Researcher: The target is a GIY-YIG domain-containing protein: MEEKKETIQKNYTYILKCSDGTLYTGWTNDLTKRLKAHNDGRGARYTKTRRPVALAYYESFCSKEEAMRREYEIKHLTRKEKEKLIQNQKENPA

The starting nanobody is: QVQLQESGGGLVQPGGSLRLSCAASGGTFGNYQTSWVRQAPGEGREWVSSIIEIIDEDFYADSVKGRFTIARDNVKNTLYLLMDSLKSDDTAVYYCAKFGDDYEDGGRPHWGQGTQVTVSS

The predicted pose of the binder on its target:
Amino acid sequence: MEEKKETIQKNYTYILKCSDGTLYTGWTNDLTKRLKAHNDGRGARYTKTRRPVALAYYESFCSKEEAMRREYEIKHLTRKEKEKLIQNQKENPA
Amino acid sequence: QVQLQESGGGLVQPGGSLRLSCAASGGTFGNYQTSWVRQAPGEGREWVSSIIEIIDEDFYADSVKGRFTIARDNVKNTLYLLMDSLKSDDTAVYYCAKFGDDYEDGGRPHWGQGTQVTVSS
């Protein structure tokens, strides 16, 4: 058999929309599992009372450090700046 | 403005099946995340399932995984929840929700009116 081809572990920075209209920023190495955890009420204290949450935006990175740095940057953006990130990704989904 | 209407609820015996529908009007589901959420009498809301279009994935709460299937038909502009092997714990009002464009809706989901599912033992 061959090598494991692969799975290069990806790391993600993401923005969630919460049910009260607010935004939440985080990072993860497994976007699918993290989003499920948020909606199950096991993701974060902030999102637990604001479910359901939606994945509004994500960026992928090769390293955890890059994802964590980007998370910090995005957390310190204004609401309007975050909305621009979200809108730009919707318009350029590929 | 998008309006959502759920239907397909009813009374079933344990082990039975139902298909819930959520029809959108005044807009489309498009590329937006859509969810099913349920609320049993006297309980808080419980997330059930979501389709997340920007990563093209379907997600399920552990309590329903393997029994429920979420699906969307963009031609009919309808979201579905196929429920099999129903249990009394599944008794609840089921709501669909759609997150819209941020600059139009402030980021809040649009909710339907709900459809009652009752699984009587």
């Amino acid at each position: 058999m061959e090598e494991k081809k692969e799975t290069i572990q990806k790391n993600y920075t993401y923005i969630l929309k919460c049910s009260d209209g607010t935004l939440y920023t985080g990072w993860t190495n497994d976007l699918t599992k993290r989003l499920k955890a948020h909606n199950d009420g096991r993701g974060a204290r902030y999102t637990k009372t604001r479910r359901p949450v939606a994945l509004a935006y994500y960026e992928s990175f090769c390293s955890k450090e890059e994802a964590m740095r980007r998370e910090y940057e995005i957390k310190h953006l204004t609401r309007k700046e975050k909305e621009k990130l979200i809108q730009n990704q919707k318009e350029n989904p590929a | 403005q998008v309006q959502l209407q759920e239907s397909g609820g009813g009374l079933v015996q344990p082990g039975g099946s139902l298909r819930l529908s959520c029809a959108a009007s005044g807009g489309t589901f498009g590329n937006y995340q859509t969810s099913w959420v349920r609320q049993a009498p006297g309980e808080g809301r419980e997330w059930v399932s979501s389709i997340i279009e920007i990563i093209d994935e379907d997600f399920y709460a552990d309590s329903v995984k393997g029994r429920f299937t979420i699906a969307r038909d963009n031609v009919k502009n309808t979201l579905y929840l196929l429920m099999d092997s129903l249990k009394s714990d599944d008794t609840a009002v089921y709501y669909c929700a759609k997150f819209g464009d941020d600059y139009e809706d402030g980021g809040r989901p649009h909710w339907g009116q709900g459809t009652q599912v009752t699984v009587s033992s």

All structures and binding effects discussed here are predicted, not measured.

What does p.Phe99Met do in the binder's CDR3?

Modeller: Phe99 rests against target Lys17, Cys18, Pro52, Val53 and Ala54. With methionine, predicted binding is much weaker, so phenylalanine stays. The variant has no reliable pose, but this patch probably needs a broad, rigid ring that a flexible chain cannot replace.

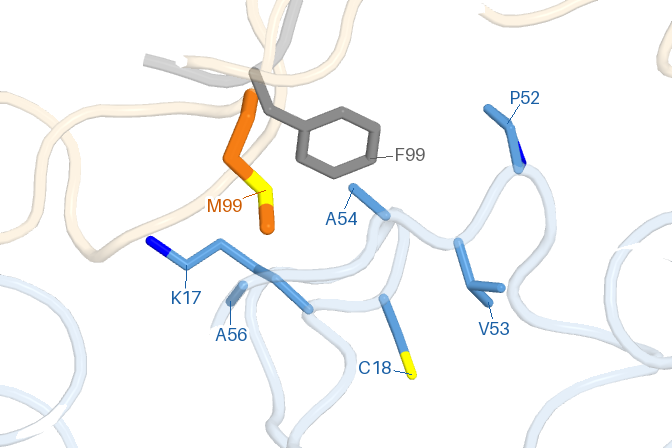
The p.Phe99Met site near target Lys17, Pro52 and Ala54, with the old side chain gray, the new one orange and target residues blue. In every panel, a dashed line is a polar contact in that particular model; only those that persist from model to model count as bonds in the text.

Researcher: What about p.Gly106Pro in the same loop?

Modeller: Gly106 only grazes target Gly21 and Arg79. Proline is expected to reduce affinity sharply and is dropped. No dependable pose emerges; proline's restricted backbone may be incompatible with the loop's binding shape.

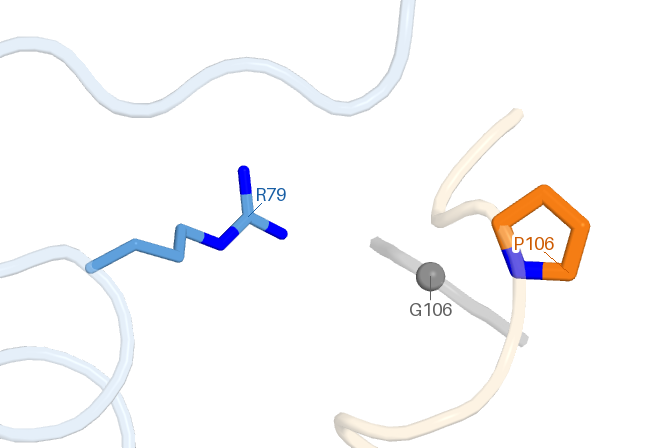
The p.Gly106Pro site with target Arg79.

Researcher: And p.Ile54Leu in CDR2?

Modeller: Ile54 lies against Leu55 and Tyr58 on a target strand. The modelled interaction gets stronger, making this the best design so far. Leucine keeps those partners and adds target Ala56 and Tyr57, while binder Phe59 picks up target Lys36. Branching farther from the backbone probably lets it follow the strand more closely.

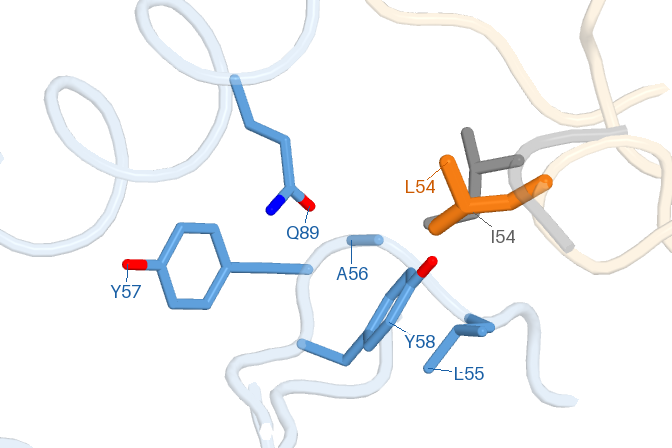
The p.Ile54Leu site beside target Leu55 through Tyr58.

Researcher: With Leu54 in place, how does p.Gly107Asp fare?

Modeller: Gly107, in CDR3, brushes target Lys17, Cys18 and Gly21. The predicted effect is strongly negative, so glycine remains. Aspartate contacts target Gly21 and forms a salt bridge with Arg79, but also approaches the target's negative Glu83. Repulsion, crowding or lost backbone freedom may outweigh the new bridge.

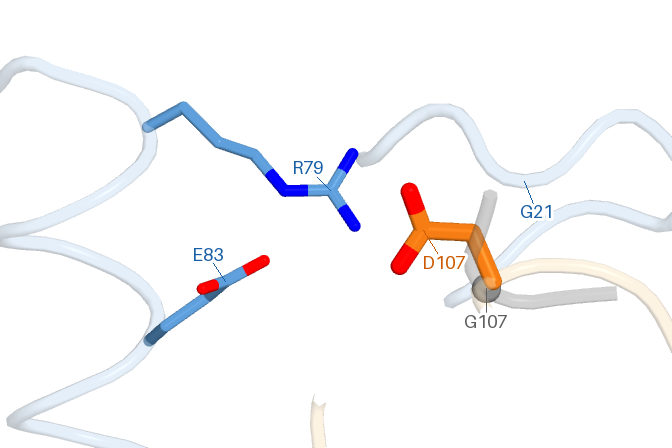
The p.Gly107Asp site with target Gly21, Arg79 and Glu83.

Researcher: What happens with p.Asp105Ala?

Modeller: This CDR3 aspartate has no consistent partner on the target. Alanine is expected to enhance affinity and joins Leu54 in the best design so far. It makes no lasting contact either, so the contacts do not explain the gain.

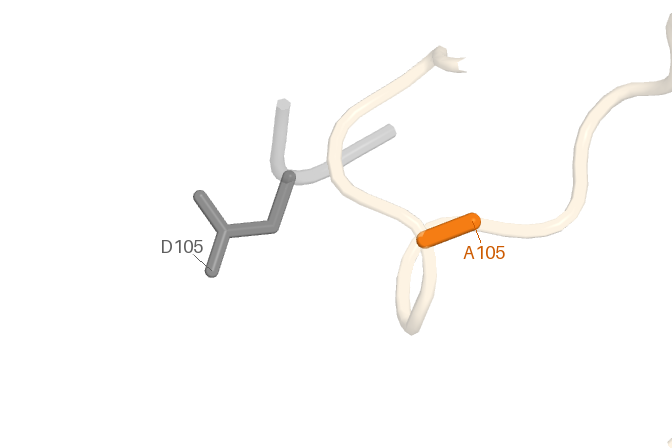
The p.Asp105Ala site, with the earlier binder laid onto the new pose and no target residue close enough to draw.

Researcher: How about p.Asp101Tyr, also in CDR3?

Modeller: Asp101 forms a salt bridge with target Lys90. Predicted binding is about the same, and aspartate is retained. Tyrosine lies against target Ile86 and Lys90, and binder Ile52 gains contact with target Leu35. The added packing may roughly repay the lost charge pair, or that pair may contribute little.

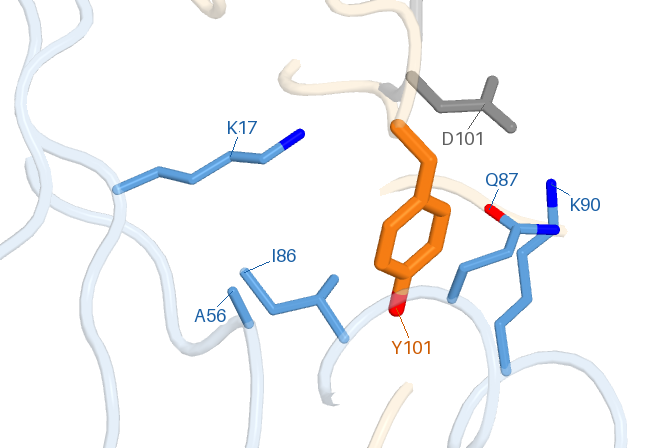
The p.Asp101Tyr site near target Ile86, Gln87 and Lys90.

Researcher: Back in CDR2, what does p.Leu54Ser do?

Modeller: Leu54 now covers target Leu55 through Tyr58 and reaches Gln89. The modelled interaction gets far weaker, so leucine stays. Serine only skims target Leu55 and Tyr58. Elsewhere, binder Phe99 loses target Ser19, and binder Asp102 pairs with target Lys17 while nearing the like-charged Glu83. A small polar group probably leaves the strand's hydrophobic surface uncovered.

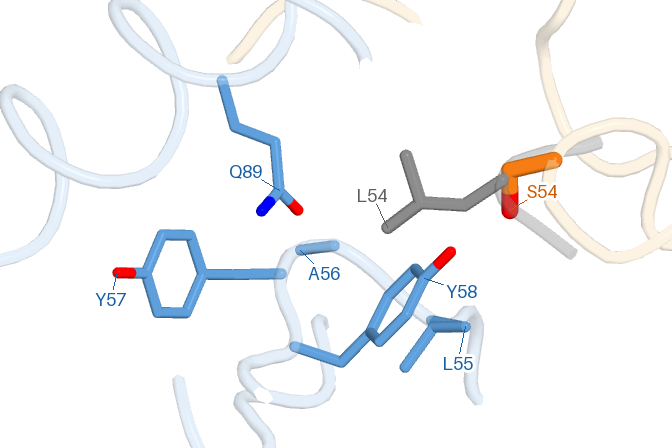
The p.Leu54Ser site with target Leu55, Tyr58 and Gln89.

Researcher: And p.Gly106Thr in CDR3?

Modeller: Here Gly106 makes only glancing contact with target Gly21. The predicted effect is neutral, and glycine is kept. Threonine touches that residue just as lightly. A side chain evidently can fit, which suggests that proline's problem is its backbone constraint.

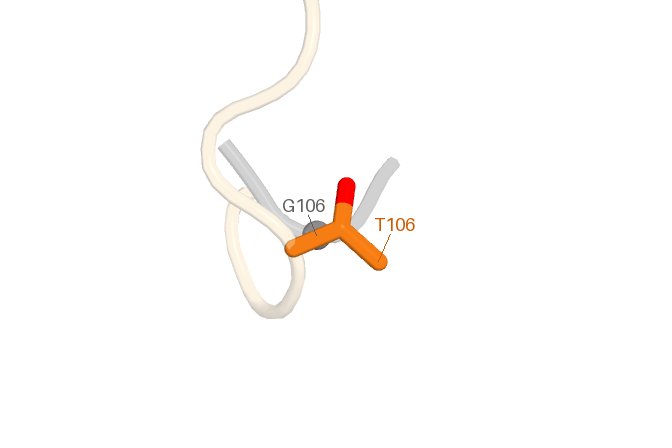
The p.Gly106Thr site, with no target residue near enough to show.

Researcher: What comes of p.Arg108Lys?

Modeller: Arg108, in CDR3, leans on Asp20 in a target loop. Expected affinity is essentially unchanged, so arginine remains. Lysine makes the same contact, plausibly because it too is long and positive, suiting an acidic neighbour.

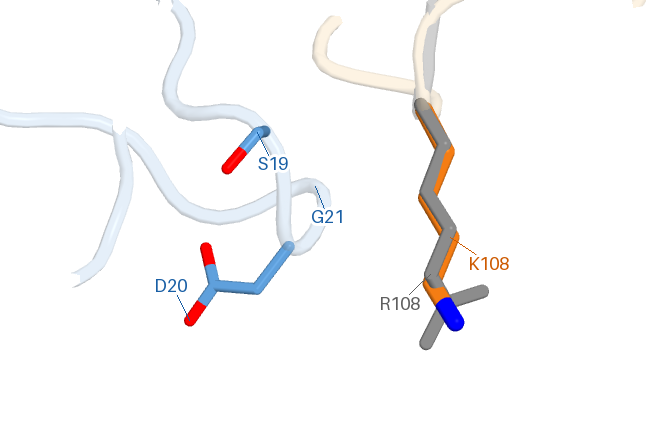
The p.Arg108Lys site beside target Ser19, Asp20 and Gly21.

Researcher: How does p.Asp101Ala compare with the best design so far?

Modeller: Asp101 still pairs with target Lys90. The modelled interaction holds about steady, and the substitution is not adopted. Alanine just brushes target Lys17, binder Asp102 gains a salt bridge to that lysine, and binder Leu54 loses target Ala56. Together with the tyrosine variant, this suggests that the bridge to Lys90 is dispensable.

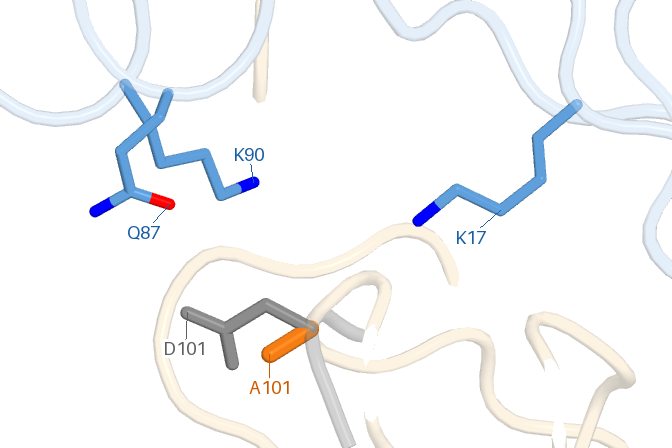
The p.Asp101Ala site with target Lys17, Gln87 and Lys90.

Researcher: What about p.Arg108Thr?

Modeller: Arginine's partner is again target Asp20. Predicted binding is much weaker, and arginine stays. Threonine still contacts Asp20; binder Tyr32 and Ile52 gain target Lys90 and Leu35, respectively, while binder Leu54 loses target Ala56. These shifts do not clearly explain the drop. Since lysine is tolerated, length or positive charge probably matters.

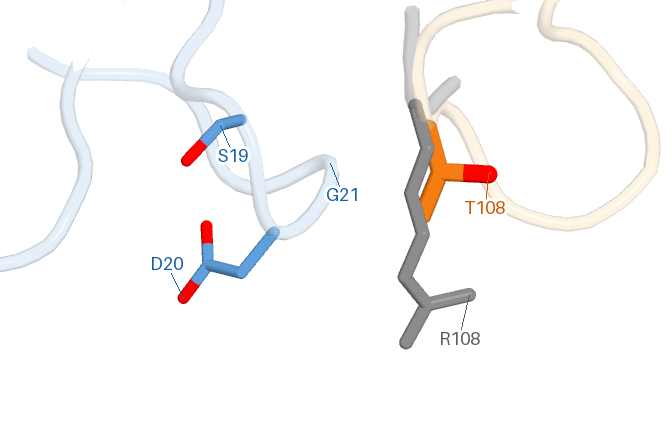
The p.Arg108Thr site beside target Ser19, Asp20 and Gly21.

Researcher: In CDR1, what is the effect of p.Gln33Tyr?

Modeller: Gln33 sits against target Ala54 and Leu55 and hydrogen-bonds to the Leu55 backbone. Tyrosine is expected to reduce affinity greatly and is rejected. The variant cannot be placed with confidence. A bulky ring probably cannot reproduce the amide's close fit to the strand's backbone.

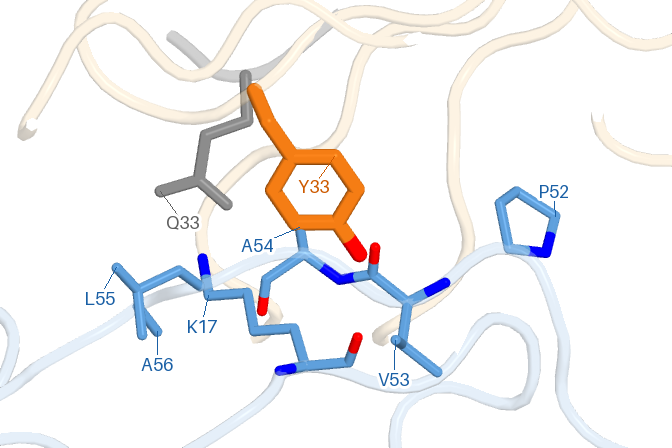
The p.Gln33Tyr variant laid onto the earlier design's pose, near target Val53, Ala54 and Leu55.

Researcher: And p.Leu54Phe in CDR2?

Modeller: Leu54 spans target Leu55 through Tyr58, plus Gln89. The predicted effect is strongly negative, so leucine is kept. Of those partners, phenylalanine retains only Leu55 and Tyr58, although binder Tyr32 gains target Lys90. Hydrophobicity alone seems insufficient here, with leucine's shape fitting better than either the ring or isoleucine.

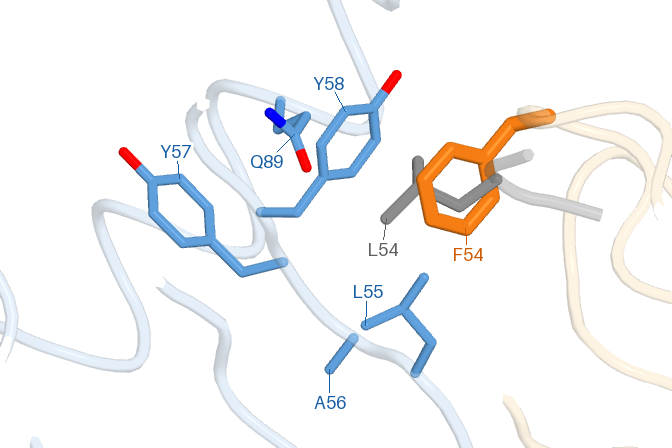
The p.Leu54Phe site with target Leu55 through Tyr58 and Gln89.

Researcher: What does p.Glu57Leu do in that loop?

Modeller: Glu57 lightly touches Thr32 on a target helix. The modelled interaction gets weaker, and glutamate remains. Leucine actually sits more firmly against Thr32, so closer contact does not ensure a gain. This position may favor a polar, well-hydrated side chain.

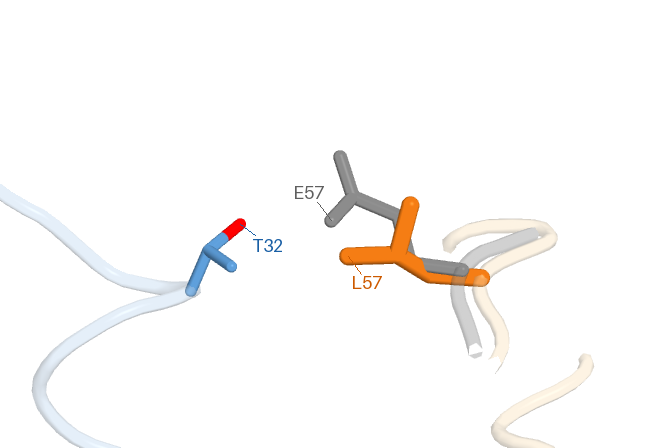
The p.Glu57Leu site beside target Thr32.

Researcher: How does p.Asp102Ile in CDR3 fare?

Modeller: In the best design so far, Asp102 has no persistent target contact. Predicted binding is stronger, and isoleucine is carried forward with Leu54 and Ala105. It nestles against target Lys17, Glu83 and Ile86. Binder Asn31 gains a backbone hydrogen bond to target Lys90, and binder Ser35 and Ile52 meet target Pro52 and Leu35, respectively. Binder Phe99 loses target Ser19, and binder Asp101 loses its salt bridge. Isoleucine probably suits Ile86 and the hydrocarbon stems of the charged residues, while removing a negative charge near Glu83.

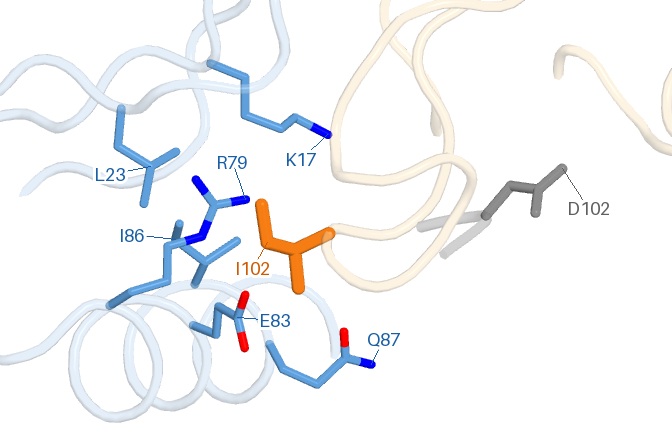
The p.Asp102Ile site near target Lys17, Glu83 and Ile86, with the earlier binder laid onto the new pose.

Researcher: On that background, what about p.Gly107Gln?

Modeller: Gly107 skirts target Lys17, Cys18, Gly21 and Arg79. Glutamine is expected to reduce affinity markedly, so glycine stays. It only grazes Lys17 and Gly21, and the new contacts of binder Asn31 and Ser35 disappear. Since neutral glutamine and charged aspartate both fare badly, space or backbone flexibility is a likelier explanation than charge alone.

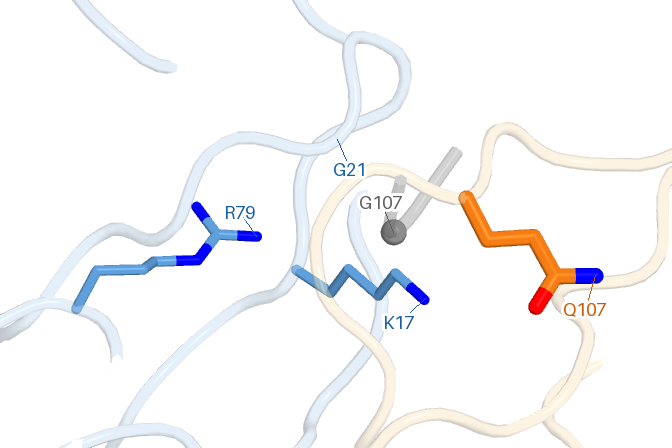
The p.Gly107Gln site with target Lys17, Gly21 and Arg79.

Researcher: What happens with p.Phe99Asp?

Modeller: The ring covers target Lys17, Cys18 and Pro52 through Ala54. The modelled interaction gets much weaker, and phenylalanine is retained. Aspartate forms a salt bridge with Lys17 and still meets Ala54, but gives up the rest. Binder Asn31 and Ser35 lose their contacts, and binder Trp47 loses target Asp40. A charge pair apparently cannot replace the ring's broad packing.

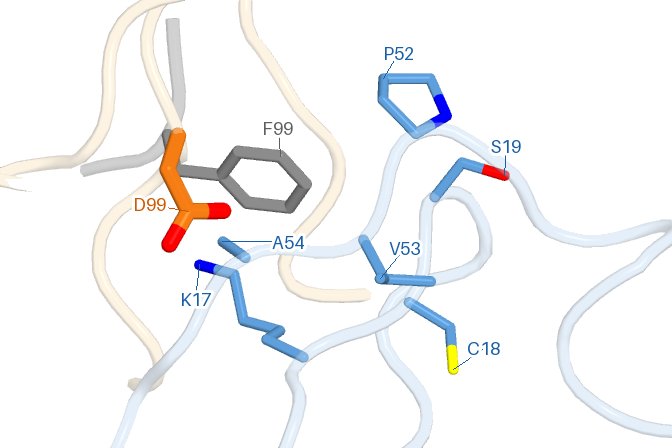
The p.Phe99Asp site near target Lys17, Cys18, Pro52 and Ala54.

Researcher: And p.Ile102Tyr?

Modeller: Ile102 contacts target Lys17, Glu83 and Ile86. The predicted effect is negative, so isoleucine remains. Tyrosine lies against target Glu83 and Gln87, the very contacts that neighbouring binder Tyr103 now loses. The larger ring seems to displace its neighbour while leaving Lys17 and Ile86 behind.

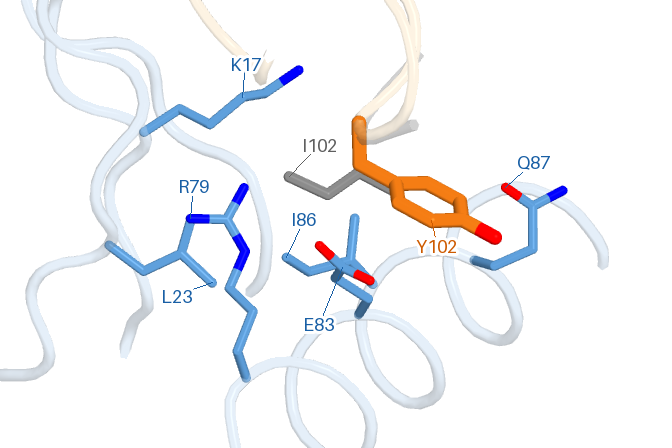
The p.Ile102Tyr site with target Lys17, Glu83, Ile86 and Gln87.

Researcher: Which design is best overall?

Modeller: The one combining p.Ile54Leu, p.Asp102Ile and p.Asp105Ala, whose predicted binding is far stronger than that of the start, with a confidently modelled interface.

Its sequence is: QVQLQESGGGLVQPGGSLRLSCAASGGTFGNYQTSWVRQAPGEGREWVSSIIELIDEDFYADSVKGRFTIARDNVKNTLYLLMDSLKSDDTAVYYCAKFGDIYEAGGRPHWGQGTQVTVSS

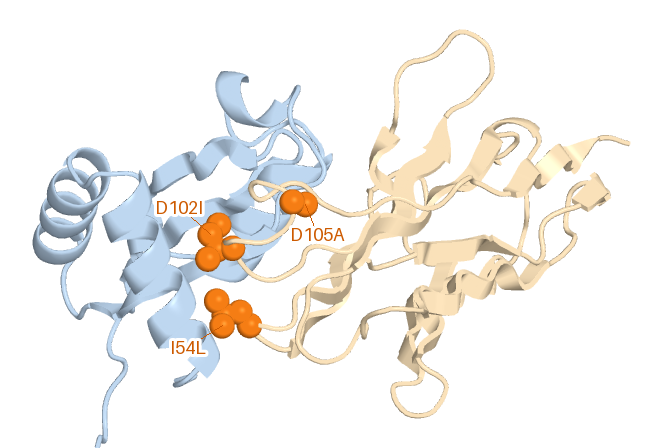
The whole final complex, with the target pale blue, the binder pale orange and the side chains that differ from the start as orange spheres.

Researcher: So what does this target want from a binder?

Modeller: The predictions favor closely fitted packing along target Pro52 through Tyr58. On the binder, that means an aromatic ring at 99, leucine at 54 and glutamine at 33 to hydrogen-bond with the strand's backbone. They also favor a branched hydrophobic residue at 102, against target Lys17, Glu83 and Ile86, and a long, positive side chain at 108 beside target Asp20. Glycine is preferred at binder position 107 and glutamate over leucine at 57, while alanine outdoes aspartate at 105 for unclear reasons.

Other binder residues support the modelled interface but are untested, including Val37 and Trp111 on target Pro52, and Trp47, Phe59 and Asp62 along the target helix bearing Lys36. Binder positions 101 and 106 tolerate some change.

The predictions disfavor proline at 106, threonine at 108, added side chains at 107, serine at 54, losing the ring at 99, and introducing rings at 33, 54 or 102. They also argue against adding a salt bridge at the expense of packing or fit.